# Designing a minibinder against a DUF4164 family protein

The target was a DUF4164 family protein from Pseudomonadota, or possibly one domain of it.

Target sequence: MTERNTVKIKRAEDLKSARKPSGDLNLRSENARLRAELATAQQRIAELEQRTADALNRIDWVLDSLHSLRESESS

Starting binder: MEELEEQAKKIAERLVKLVIALIDVSISVYESGNPEKMRILSKLAKETFEAIKEAYEIMKEQAKLIEKLKK

The site was a helical stretch from target A41 to E73, mixing hydrophobic and charged side chains. The 71-residue binder lay against it with two helices. Nothing was measured: every structure and outcome here was computed by a predictive model.

Each round modified the reference, the best design so far. Residues belong to the binder unless marked as the target's.

Round 1. L44I/E57D/I58W/Q62W altered helix 2, where L44 contacted target S65 and L66, I58 met target R51, and E57 and Q62 were peripheral. The mutant was predicted to bind far less avidly than the reference. No reliable binding arrangement emerged, so crowding by the bulky tryptophans remained a guess.

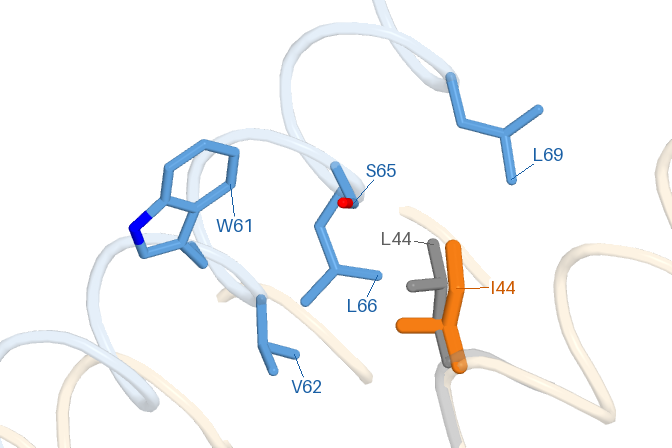
L44I near target S65 and L66, with the old side chain gray, the new one orange and target residues blue. The close-ups each come from a single predicted structure, whose polar contacts are dashed; only those that persist from model to model count as bonds in the text.

Round 2. V25D/S32H/L65I replaced a helix 1 valine against target L66, L69 and R70, a serine grazing target E73, and a helix 2 leucine on target I45. The set was judged likely to be detrimental to binding. Neither D25 nor V29 retained target L69, suggesting that a carboxylate suited this leucine patch poorly.

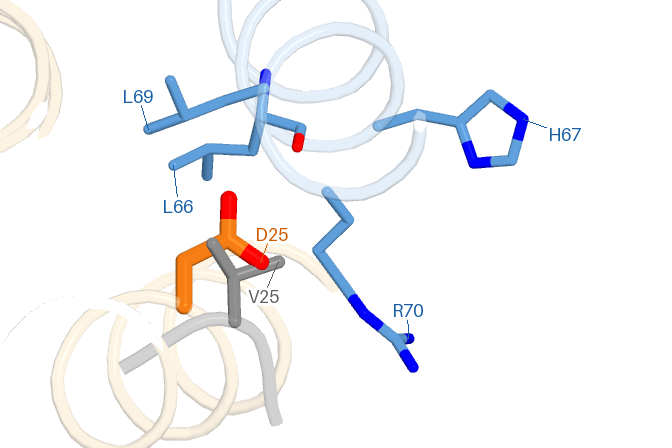
V25D beside target L66, L69 and R70.

Round 3. In R14K/K17L/A51V, the outgoing helix 1 arginine touched target L56 and I59 and paired with target D60, while K17 brushed target L63 and helix 2's A51 brushed target I59. Predicted binding was stronger, and this became the reference. K14 preserved the arginine's contacts, L17 stayed marginal, and V51 settled against target R58 and I59. The larger valine plausibly filled a gap, though its effect was not isolated.

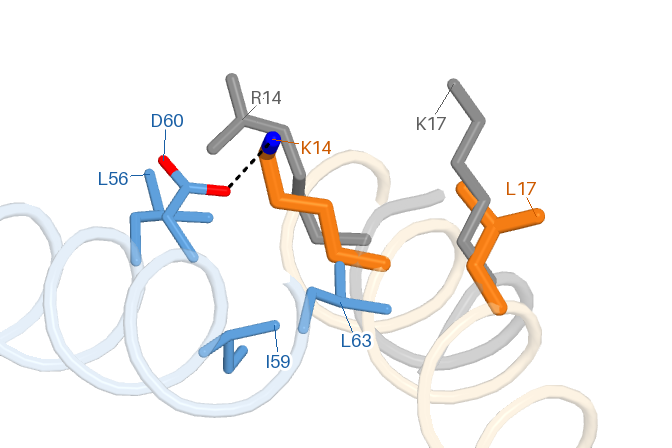
R14K/K17L with target L56, I59, D60 and L63.

Round 4. L18W/D24W/E54W replaced a helix 1 leucine against target I59, V62 and L63, and acids paired with target R70 and R51, respectively. The variant was expected to bind much less tightly than the reference. It could not be placed with confidence; excess bulk and the removal of salt bridges were both possible causes.

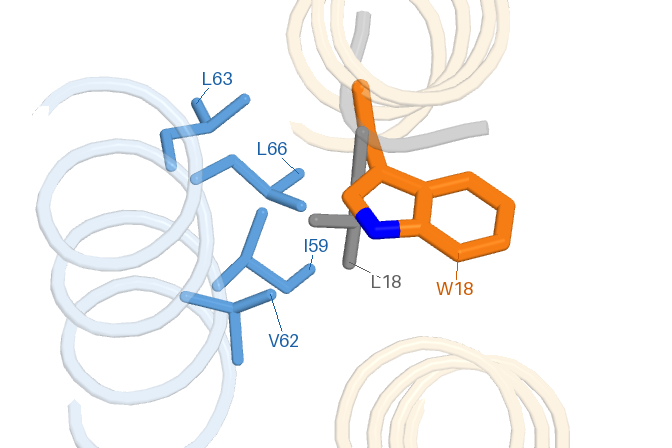
L18W among target I59, V62, L63 and L66.

Round 5. K10R/L22V/S28R changed helix 1 residues resting on target L56, L66 and E73, respectively. Computed binding was roughly steady, and the reference stayed. R10 and V22 only grazed their partners, while R28 lay against the similarly charged target R70. A new hydrogen bond from Q62 to target T52 may have offset looser packing.

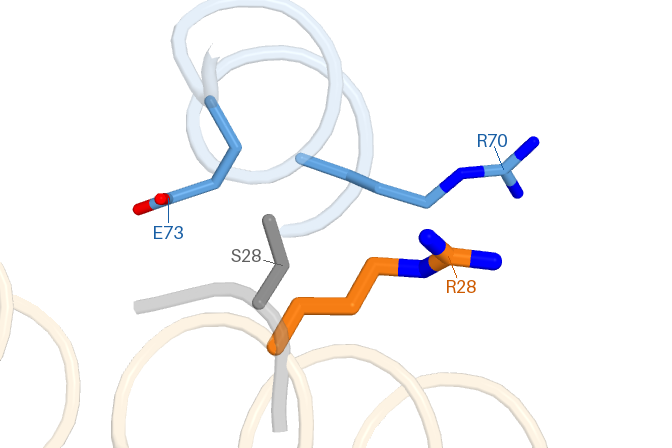
S28R near target R70 and E73.

Round 6. K10G/L41A/Q62N shortened side chains touching target L56 (K10), skimming target L66 and L69 (L41), and meeting target L48 (Q62). The predicted effect was about neutral, and the set was not kept. All three replacements made only light contact, while A21 gained target L66. The original side chains probably contributed little.

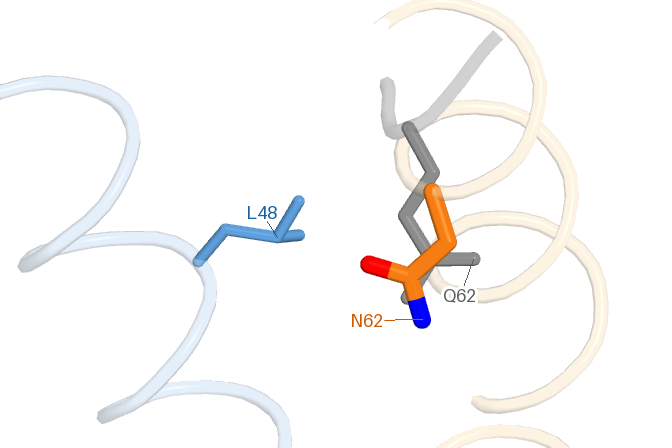
Q62N beside target L48.

Round 7. E3R/Q7M/I11L/S28R altered helix 1, where E3 sat near target E49, Q7 touched target T52, I11 touched target T52 and L56, and S28 met target E73. The mutant was predicted to bind more avidly and became the reference. R3 formed a salt bridge with target E49, M7 spanned target E49, T52 and A53, and L11 added target A55. R28 again met target R70. Since S28R had also appeared in a neutral set, charge complementarity and broader packing near the binder's N-terminus seemed the likelier reasons.

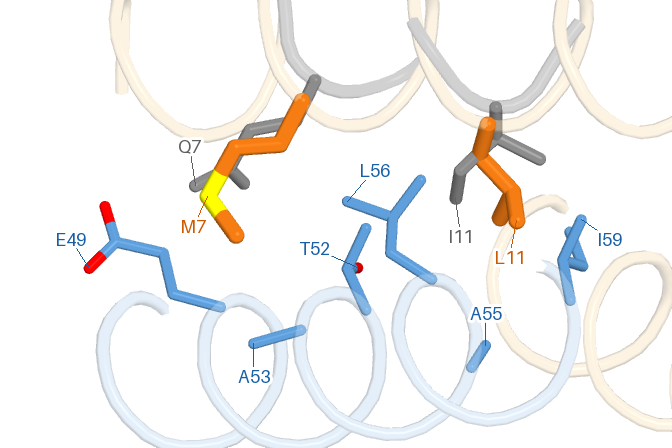
Q7M/I11L with target E49, T52, A53, A55 and L56.

Round 8. M1Q/R3K/K37V/L41V affected both ends of the interface. M1 touched target I45, R3 paired with target E49, and L41 was marginal. On helix 2, K37 lay on target L69, hydrogen-bonded to target S72 and paired with target E73. The set was predicted to be highly detrimental to binding. No dependable complex emerged, but valine's inability to make lysine's polar bonds may have mattered.

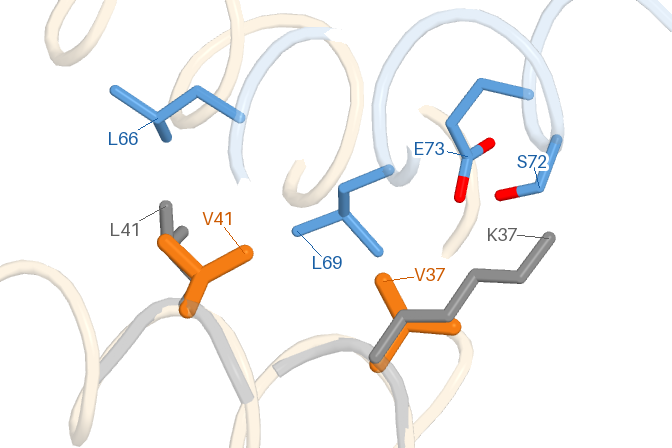
K37V/L41V overlaid on the reference's pose, near target L69, S72 and E73.

Round 9. A8L/K10R/F49S replaced helix 1 residues grazing target T52 and L56, respectively, and a helix 2 phenylalanine without lasting target contact. Modelled binding was stronger, making this the reference. L8 nestled against target T52 and L11 reached target I59, while R10 stayed marginal and S49 remained off the interface. Leucine's added nonpolar surface was a plausible, unisolated cause.

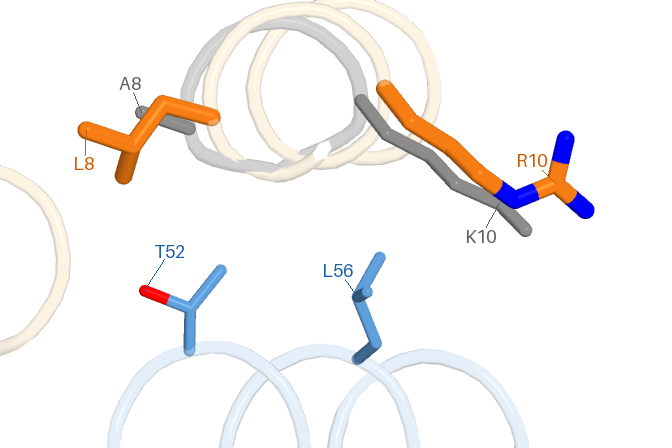
A8L/K10R near target T52 and L56.

Round 10. K14S/E47R/E54V/E57R replaced the salt-bridge partners of target D60, R58 and R51, respectively, plus an acid skimming target R51. The variant was expected to bind less tightly than the reference. Those bridges vanished, and R57 sat near the like charge of target R51. Poorer charge matching probably hurt, although E61 picked up a bridge to target R51.

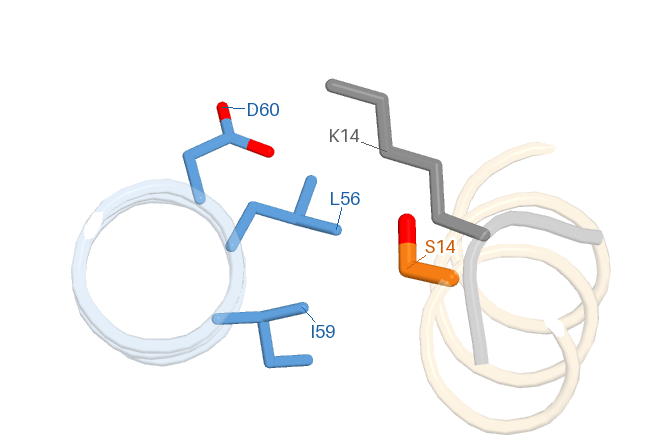
K14S beside target L56, I59 and D60.

Round 11. Before L4M/K14R/A21K/E54D, L4 touched target L48 and E49, K14 paired with target D60, A21 grazed target L63 and L66, and E54 paired with target R51. Predicted binding was lower. M4 and R14 kept their predecessors' contacts, K21 lay along target L63, L66 and H67, and the shorter D54 switched to target R58. M1, R3 and M7 lost some packing, but gains elsewhere left the cause unclear.

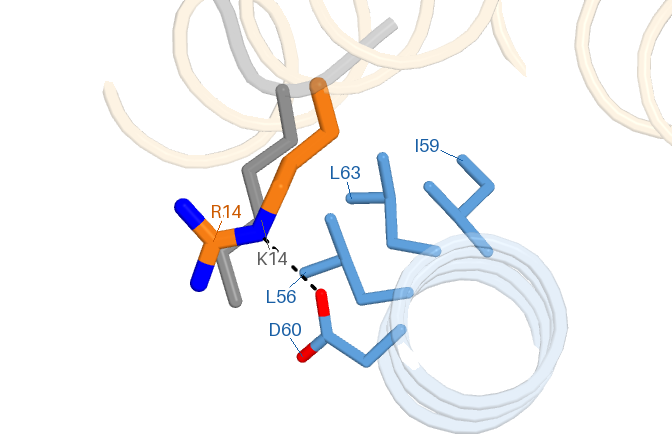
K14R with target L56, I59, D60 and L63.

Round 12. K37A/L41I/Q62M changed helix 2's lysine bonded to target S72 and E73, a leucine on target L69, and a glutamine brushing target L48. The computed effect was unfavorable for binding. The binder shifted position, leaving A37 faintly touching target V62 and L66, I41 against target V62, and M62 without a steady partner. The lysine may have helped hold the helices in register.

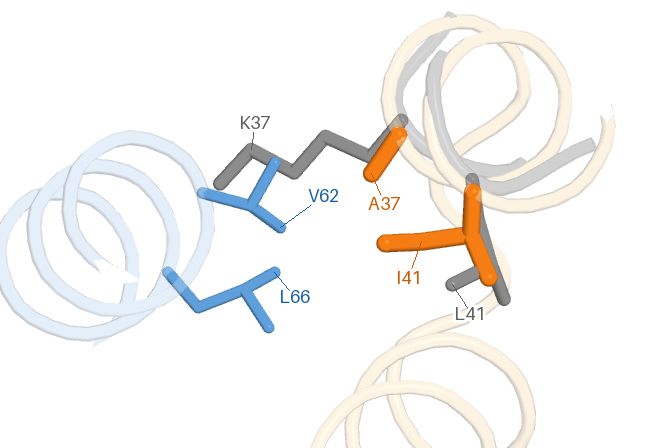
K37A/L41I near target V62 and L66, with the old binder overlaid on the new pose.

Round 13. M1I/V25F/R28H replaced residues contacting target I45 (M1), target L66, L69 and R70 (V25), and target R70 (R28). The mutant was predicted to bind far less avidly than the reference. I1 retained target I45, and F25 and H28 reached target E73, but V29 and K37 lost their packing against target L69. The large phenyl ring perhaps pushed them away.

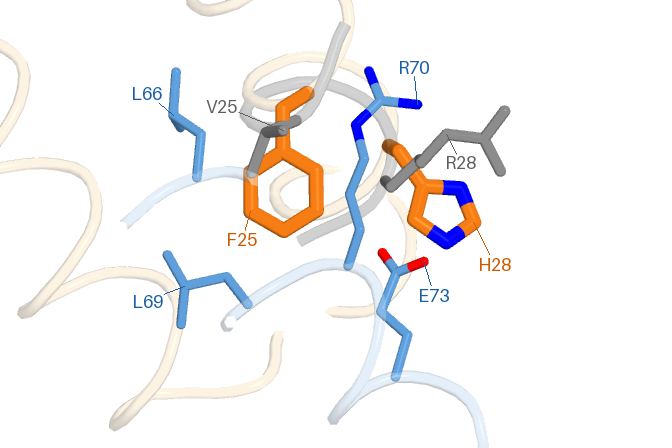
V25F/R28H beside target L66, L69, R70 and E73.

Round 14. L4K/L18I/R28E altered helix 1 contacts with target L48 and E49 (L4), target I59, V62 and L63 (L18), and target R70 (R28). The set was expected to be detrimental to binding. I18 kept the same partners, while K4 and E28 gained salt bridges to target E49 and R70. However, M1, R3 and M7 lost packing, which may have outweighed the new charge pairs.

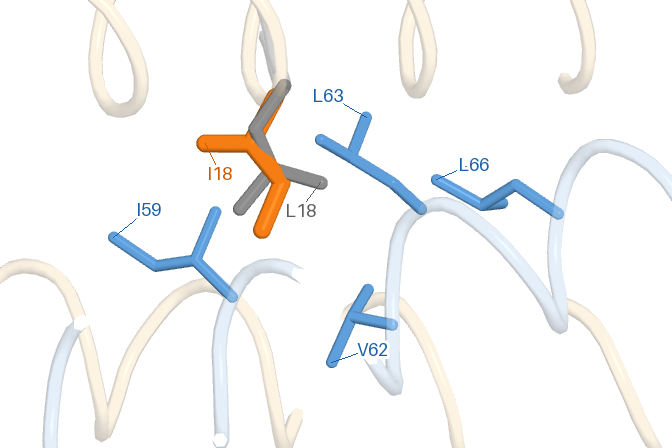
L18I among target I59, V62, L63 and L66.

Round 15. L18M/L44Q/I58T replaced that same central leucine, the helix 2 leucine against target W61, V62, S65 and L66, and an isoleucine on target R51. Predicted binding was much weaker than the reference's. M18 lost target L63, Q44 lost target W61 and V62, and T58 hydrogen-bonded to target R51. Thinner hydrophobic coverage at the center was the likely cost.

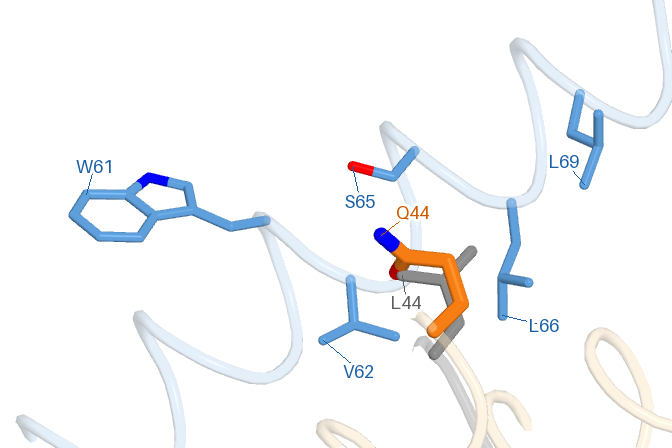
L44Q with target W61, V62, S65 and L66.

Round 16. Before L15D/L22A/E47P/E50D, the helix 1 leucines covered target I59 and L66, E47 engaged target R58, W61 and V62, and E50 skimmed target R58. Computed binding was lower. D15, A22 and D50 made only faint contact, and P47 kept just target W61. Lost packing, the missing salt bridge and proline's tendency to disrupt helices could each have contributed.

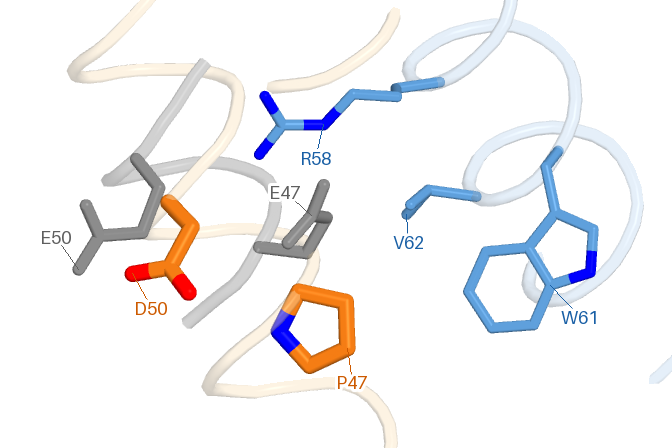
E47P/E50D near target R58, W61 and V62.

The best design came from round 9 and carried E3R/Q7M/A8L/K10R/I11L/R14K/K17L/S28R/F49S/A51V, accumulated in rounds 3, 7 and 9. It was predicted to bind far better than the start, with a confidently modelled interface.

Final binder: MERLEEMLKRLAEKLVLLVIALIDVSIRVYESGNPEKMRILSKLAKETSEVIKEAYEIMKEQAKLIEKLKK

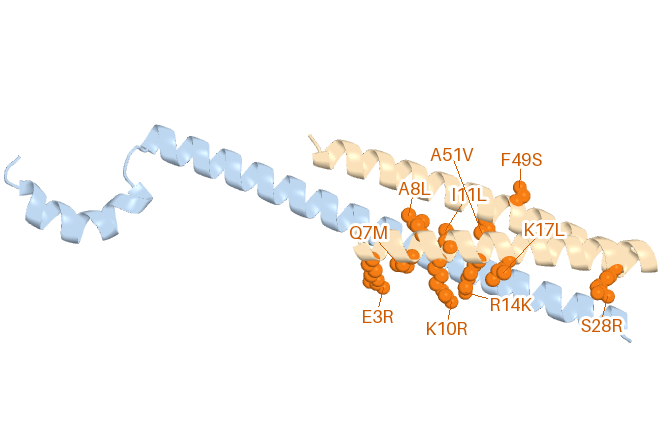
The final complex, with the target pale blue, the binder pale orange and side chains changed from the start as orange spheres.

The predictions favored a continuous aliphatic strip along the target helix, although grouped substitutions left each position's role an inference. M7, L8 and L11 surrounded target T52. L15, L18, L44 and V51 covered the center around target I59 and V62, and V25 and V29 met target L69.

Along the edges, they favored positive side chains at 3, 14 and 37 facing target E49, D60 and E73, and acids at 24, 47 and 54 facing target R70, R58 and R51. Positions 10, 41 and 62 tolerated smaller residues. The predictions disfavored sets with aromatic bulk at 18, 25 or 58, polar groups at 15, 25 or 44, proline at 47, or loss of K37. They also favored preserving existing packing over trading it for extra salt bridges.